Interviewer: The target is a GerMN domain-containing protein from Jeotgalibacillus: MSVSPERHWFEVAPQVEEVLGGMFSEYNGVTLDLDPEPTRLILNTSFSQSTQNVEESLSELIYAANQTLINLGDIPEDESYIIVVKGENEEELLRHVFNYDTGY

The starting design is an 84-residue minibinder: HVHRRIDRIRKMLARVLKILNLPPEEVDPEEVLKSLKNIKRLLKKALKEARRLGDYEAQDRSQIMINYVNWLIAKVEAKIKASQ

Structure prediction before any mutation:
Amino acid sequence: MSVSPERHWFEVAPQVEEVLGGMFSEYNGVTLDLDPEPTRLILNTSFSQSTQNVEESLSELIYAANQTLINLGDIPEDESYIIVVKGENEEELLRHVFNYDTGY
Amino acid sequence: HVHRRIDRIRKMLARVLKILNLPPEEVDPEEVLKSLKNIKRLLKKALKEARRLGDYEAQDRSQIMINYVNWLIAKVEAKIKASQ
């Protein structure tokens, strides 16, 4: 039984960084932003808006990060979270809100 | 008592994380490192108290946060070393 949602994030963030670091050369690490809710998992990259096909690369990165969370089996039920991709110069390039909603 | 101490330390960590998400020119990595080491010292005290009380939940909370803070410290130290 999980004690706290923030406990979960402290365990998974380093693992996400390890997995993604093996997959993407433009990937520079992961950080957390805990306040305010919902938790943001921040993926730091060297991408920019001028990068060729950047939108496809950003989508692949977010998908891989979320698949890593799912594979670890530690996604808190009914908790919303956000995966944010930051590019060079700390520019936010994309964010995607994840939540368990009305479908079930 | 010990959970309130851990909660306070978590808020300190959340504040440091916001600093780490600022543009690099606004971040003093030596000051961040100092703050993280201070947070680690406080977490170790909380862990010791949790063990003395037999409070397994508090032990788990403290240890998980210590592991994460150690990981952050290693990252900040590597960045400082690379800049020398």
């Amino acid at each position: 039984m999980s004690v706290s949602p923030e406990r979960h994030w402290f365990e998974v963030a380093p693992q996400v960084e390890e997995v993604l670091g093996g997959m993407f050369s433009e990937y520079n690490g992961v950080t957390l932003d805990l306040d305010p809710e919902p938790t943001r998992l921040i993926l730091n990259t060297s991408f920019s808006q001028s990068t060729q096909n950047v939108e496809e690369s950003l989508s692949e990165l977010i998908y891989a990060a979320n698949q890593t969370l799912i594979n670890l089996g530690d996604i808190p039920e009914d908790e919303s979270y956000i995966i944010v991709v930051k590019g060079e110069n700390e520019e936010e390039l994309l964010r995607h809100v994840f939540n368990y909603d009305t479908g079930y | 008592h010990v959970h309130r101490r851990i909660d306070r330390i978590r808020k300190m960590l959340a504040r440091v994380l916001k600093i780490l998400n600022l543009p690099p020119e606004e971040v003093d990595p030596e000051e961040v490192l100092k703050s993280l080491k201070n947070i680690k010292r406080l977490l170790k005290k909380a862990l010791k108290e949790a063990r003395r009380l037999g409070d397994y939940e508090a032990q788990d909370r403290s240890q998980i946060m210590i592991n994460y803070v150690n990981w952050l410290i290693a990252k900040v130290e590597a960045k400082i070393k690379a800049s020398q």

How does it sit?

Designer: Its first and third helices lie across a target helix and the neighboring strands. Binder Leu13, Ile64, Met65 and Tyr68 gather around target Phe10, while Trp71 covers target Pro14, Glu17 and Val30. Binder Arg10, Lys18, Asp60 and Lys75 form salt bridges. All structures and binding changes here come from a model's assessment of each interface, not from measurement.

Interviewer: What does Lys18Ala do, in the first helix?

Designer: Predicted binding is about the same. Alanine gives up a salt bridge to target Asp33 and a hydrogen bond to target Asp35's backbone. Lysine also sits near the positive target Arg40, so attraction and repulsion may offset each other.

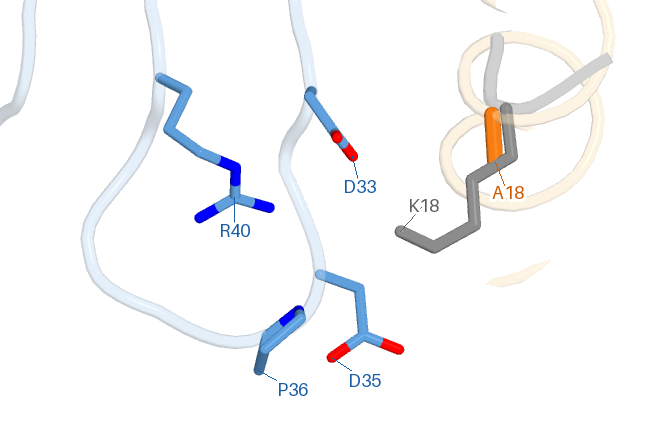
Lys18Ala beside target Asp33, Asp35 and Arg40, with the old side chain gray, the new one orange and target residues blue. Here and below, any dashes link polar atoms that lie close in one sampled model; the text counts only contacts that most of the models share.

Interviewer: And Arg61Ala, in the third helix?

Designer: The model sees no real change. Arginine only grazes target Glu6, and alanine rests against target Arg7 instead. The starting design remains the working design.

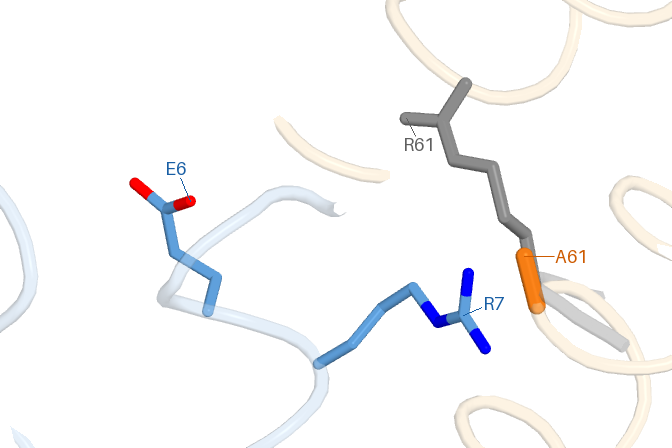
Arg61Ala near target Glu6 and Arg7.

Interviewer: What about Arg10Val with Leu17Asp, both in the first helix?

Designer: This is a better predicted binder and becomes the working design. Valine still touches target Glu6, without arginine's salt bridge. Aspartate meets target Leu32, whereas leucine met Leu34. Binder Trp71 gains target Ala13, while Asn21 loses target Ile42 and Lys86. This design alone cannot say which replacement helps.

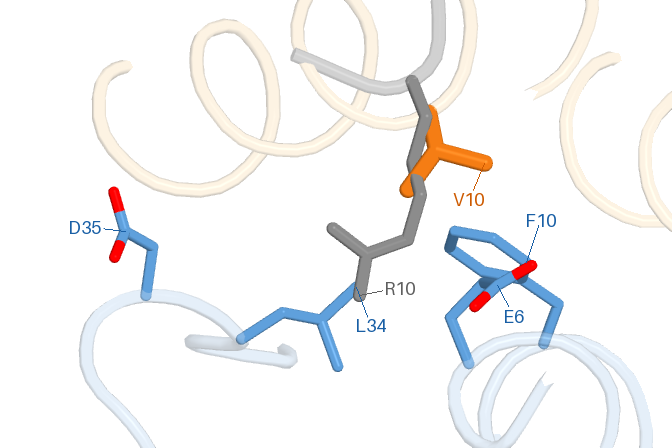
Arg10Val with target Glu6, Phe10 and Leu34.

Interviewer: From there, Val10Ile and Asp17Trp?

Designer: Together they make a much poorer predicted binder. Isoleucine keeps the contact with target Glu6. Tryptophan spreads across target Phe10, Leu32 and Leu34, but binder Asn21 loses its hydrogen bond to Leu32's backbone. The large ring may crowd the strand edge.

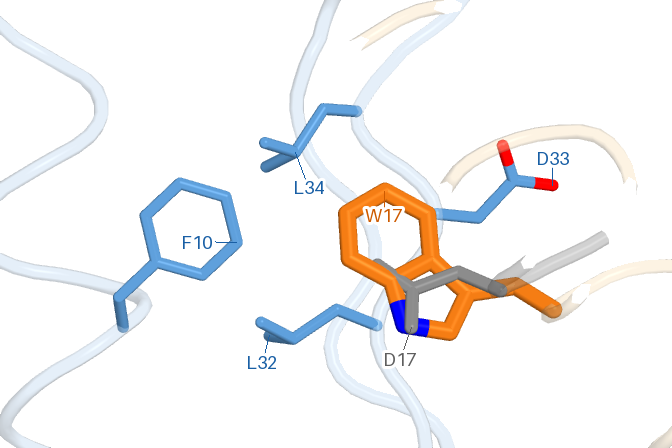
Asp17Trp among target Phe10, Leu32 and Leu34.

Interviewer: Suppose Asp17Leu restores the leucine, alongside Glu25Ser in a loop?

Designer: Binding is expected to stay level, so the working design stands. Leucine returns to target Leu34, and neither residue at binder position 25 engages the target. That suggests Val10, more than Asp17, supplies the earlier gain.

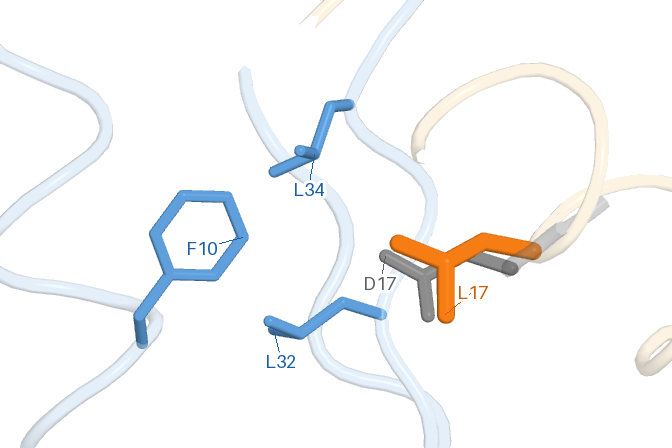
Asp17Leu with target Phe10, Leu32 and Leu34.

Interviewer: How about Arg15Lys, in the first helix?

Designer: It is about as likely to bind, by the model, and is not kept. Both side chains are positive, and neither makes lasting contact with the target.

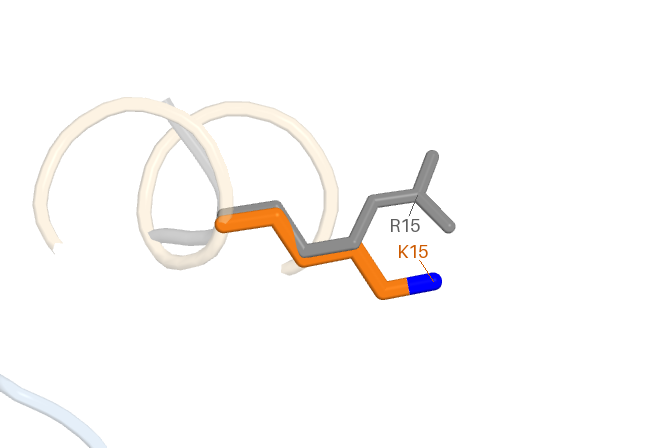
Arg15Lys, with no target residue near enough to draw.

Interviewer: What happens with Tyr68Met, in the third helix?

Designer: The design is far less likely to bind, by the model, which cannot place it reliably. Tyrosine fits against target Phe10, Pro14 and Leu32, and flexible methionine probably cannot stand in for that flat ring.

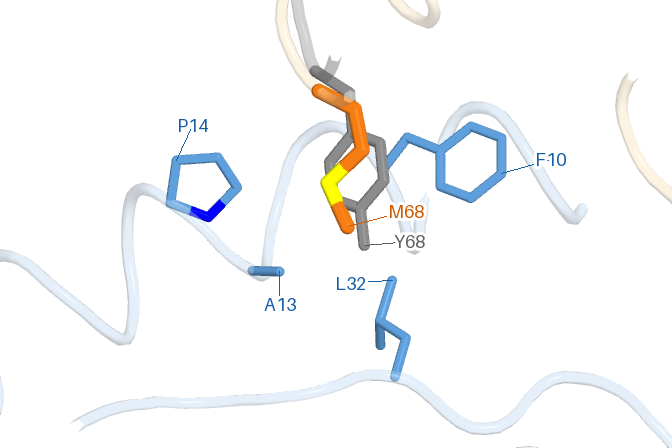
Tyr68Met with target Phe10, Pro14 and Leu32.

Interviewer: And Lys18Arg?

Designer: Predicted binding hardly moves, so lysine stays. Arginine retains the hydrogen bond to target Asp35's backbone but drops the salt bridge to target Asp33. As with alanine, that bridge looks dispensable.

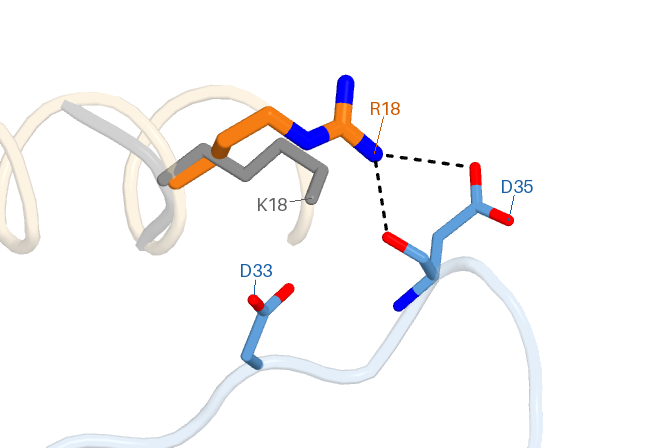
Lys18Arg beside target Asp33 and Asp35.

Interviewer: What does Tyr68Phe do?

Designer: It is expected to be a much weaker binder. The ring still meets target Phe10, Pro14 and Leu32, while the hydrogen bond to Leu32's backbone passes from binder Asn21 to Asp17. Tyrosine's hydroxyl evidently matters, though the contacts do not show why.

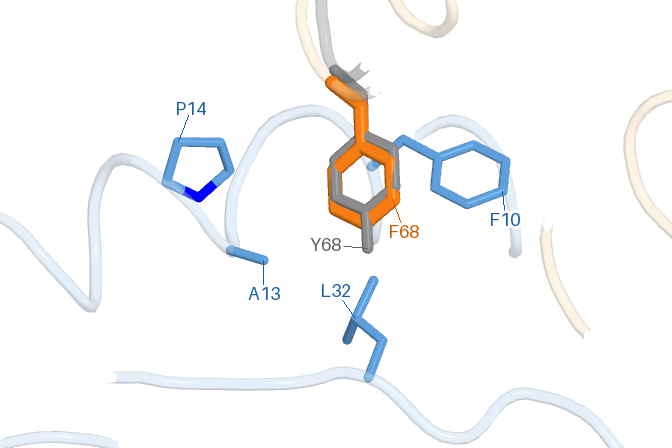
Tyr68Phe against target Phe10, Pro14 and Leu32.

Interviewer: Tyr68His together with Lys75Tyr, further along that helix?

Designer: That gives a far poorer predicted binder, with no trustworthy placement. Histidine offers a smaller, more polar ring to the nonpolar patch, and tyrosine cannot supply lysine's salt bridge to target Glu17. Either could contribute.

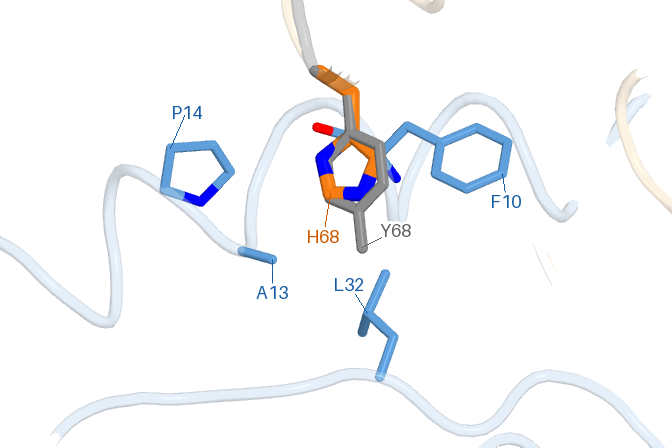
Tyr68His, laid onto the working design's pose, with target Phe10, Pro14 and Leu32.

Interviewer: What if Asp17Arg accompanies Tyr68Phe?

Designer: Binding becomes much less likely, by the model, and the docking is uncertain. A long positive side chain replaces the short acid that sits by target Leu32, but Tyr68Phe is costly alone, so arginine's share is unclear.

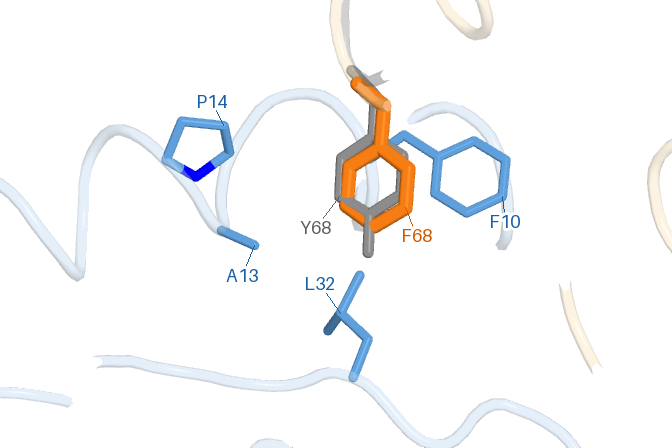
Tyr68Phe near target Phe10, Ala13, Pro14 and Leu32.

Interviewer: And Tyr68Phe with Trp71Phe, a helical turn away?

Designer: A much weaker binder is expected. Phe68 keeps tyrosine's neighbors, and Phe71 holds target Pro14, Glu17 and Val30 but no longer reaches Ala13. With the hydroxyl also gone, we cannot tell whether tryptophan is essential.

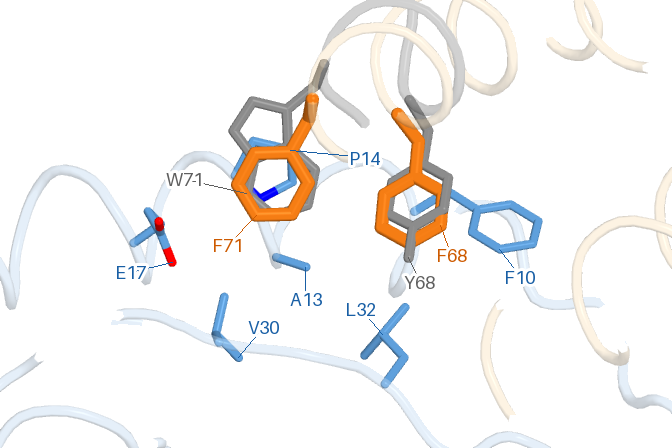
Trp71Phe and Tyr68Phe with target Phe10, Ala13, Pro14, Glu17, Val30 and Leu32.

Interviewer: What about Val10Tyr with Tyr68Phe?

Designer: This too is a far poorer predicted binder. Binder Tyr10 reaches beyond target Glu6 to Phe10 and Leu34, while Phe68 loses target Pro14 and Trp71 loses target Val30. The extra contact in the first helix does not rescue the design.

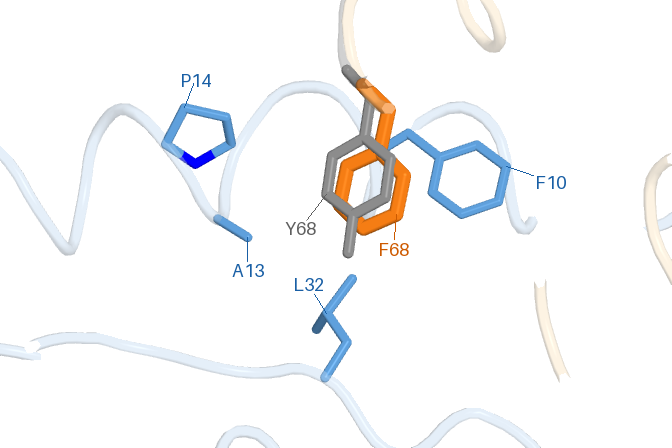
Tyr68Phe beside target Phe10, Pro14 and Leu32.

Interviewer: How does Ile64Val fare, in the third helix?

Designer: It is expected to be a stronger binder, and it joins the working design. Valine touches target Arg7, Phe10 and Glu11, just as isoleucine does. Being one carbon smaller may ease the fit, though the contacts show no difference.

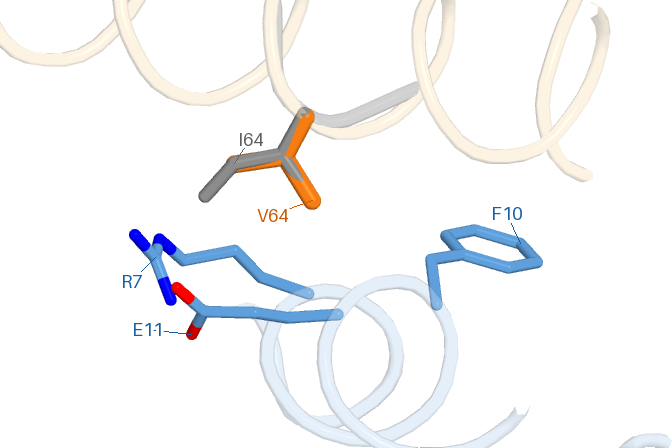
Ile64Val against target Arg7, Phe10 and Glu11.

Interviewer: Back in the first helix, Leu13Val and Asp17Phe?

Designer: The pair is far less likely to bind, by the model. Valine still meets target Phe10, and phenylalanine covers target Phe10, Leu32 and Leu34. Binder Asn21 loses its hydrogen bond to Leu32's backbone, as it does with Trp17. That hints at crowding, although shortening Leu13 may also cost something.

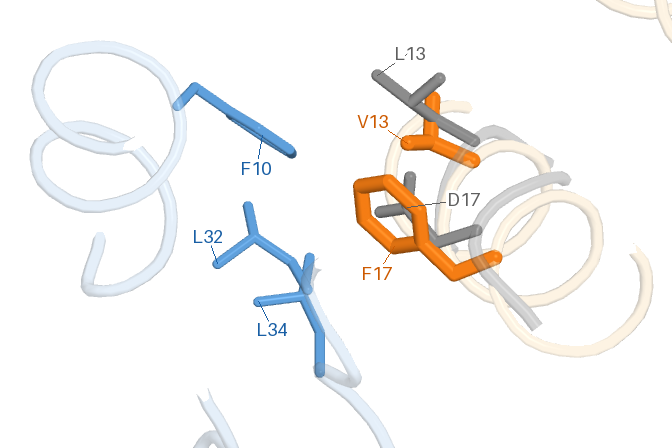
Asp17Phe and Leu13Val with target Phe10, Leu32 and Leu34.

Interviewer: What of His1Asn, at the chain's start, with Arg61Val?

Designer: They give a better predicted binder, and both carry forward. Neither residue at position 1 engages the target. In the working design, Arg61 has a hydrogen bond to target Ser4 and a salt bridge to Glu6; valine trades those for contact with target Arg7. Binder Val10, Ala14 and Glu57 also gain target Phe10, Leu34 and Val3, respectively. Valine seems the likelier cause, but it is not isolated, and alanine there made no difference earlier.

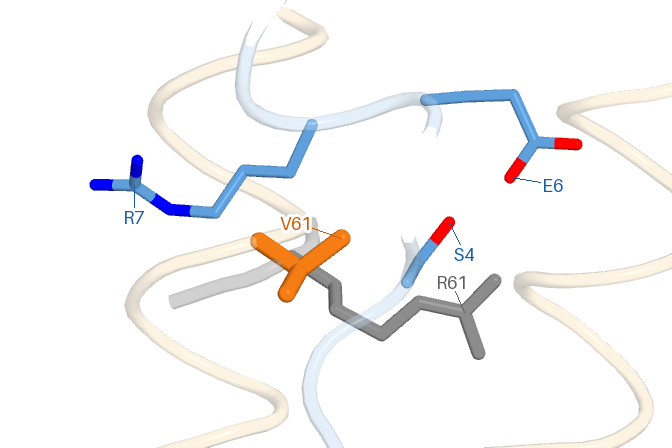
Arg61Val near target Ser4, Glu6 and Arg7.

Interviewer: And Lys18Gly with Lys75Glu?

Designer: Predicted binding is much weaker. Both positions let go of the target, losing the salt bridges to its Asp33 and Glu17. Since alanine is tolerated at 18, likelier causes are glycine loosening the helix or glutamate being repelled by target Glu17.

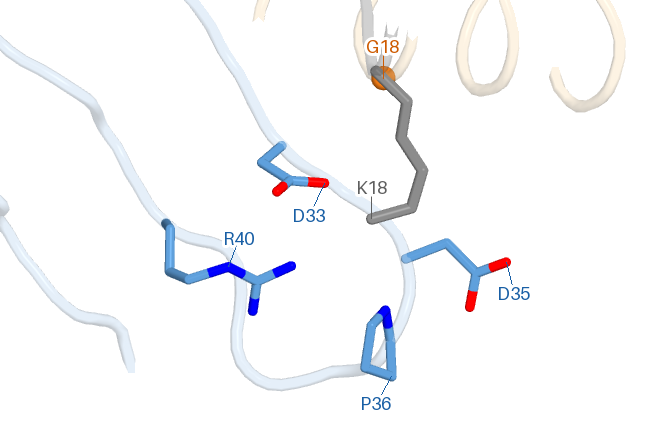
Lys18Gly beside target Asp33, Asp35 and Arg40.

Interviewer: What do Val61Gly and Val64Asn do?

Designer: They make a much poorer predicted binder. Glycine abandons target Arg7, and polar asparagine leaves target Arg7 and Phe10, only brushing Glu11. Binder Asp60 loses its salt bridge to Arg7, though binder Asp7 gains one. Lost nonpolar contact and a less stable helix could both contribute.

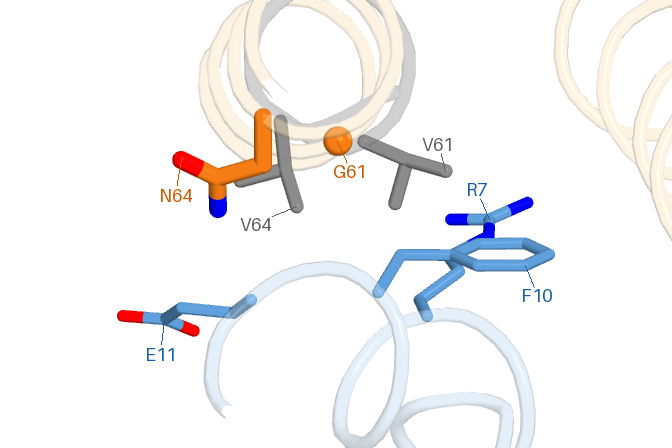
Val64Asn and Val61Gly with target Arg7, Phe10 and Glu11.

Interviewer: How about Lys75Asn?

Designer: It is about equally likely to bind, by the model, and is not adopted. Asparagine loses the salt bridge to target Glu17 and the hydrogen bond to target Val30's backbone. Those bonds appear optional, so their loss alone probably does not explain the design containing Lys75Glu.

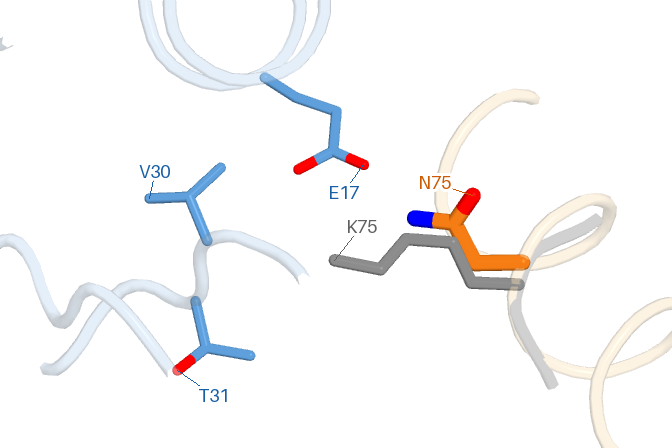
Lys75Asn near target Glu17, Val30 and Thr31.

Interviewer: Which design comes out best overall?

Designer: The one carrying His1Asn, Arg10Val, Leu17Asp, Arg61Val and Ile64Val. It is a far better predicted binder than the start, with a confidently modelled interface.

Its sequence is: NVHRRIDRIVKMLARVDKILNLPPEEVDPEEVLKSLKNIKRLLKKALKEARRLGDYEAQDVSQVMINYVNWLIAKVEAKIKASQ

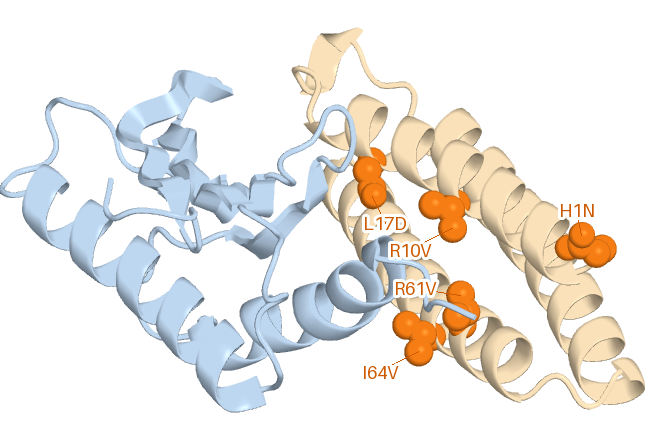
The final complex, with the target pale blue, the binder pale orange and the side chains that differ from the start as orange spheres.

Interviewer: So what does this target want from a binder?

Designer: The predictions favor close, mostly nonpolar contact around target Phe10, Pro14 and Leu32. Binder Tyr68 is the clearest requirement, since even phenylalanine is a much poorer substitute. Leu13, Met65 and Trp71 complete that surface, though none is tested alone. Compact valine is favored at binder position 64, and probably at 10 and 61, facing the target helix around Glu6, Arg7 and Phe10.

Binder position 17 accepts aspartate or leucine, and the salt bridges from Lys18 and Lys75 can each be spared. The predictions argue most firmly against replacing Tyr68. On evidence from paired replacements, they also disfavor bulky aromatics at 17, glycine within the binding helices, asparagine at 64 and a negative charge at 75, opposite target Glu17.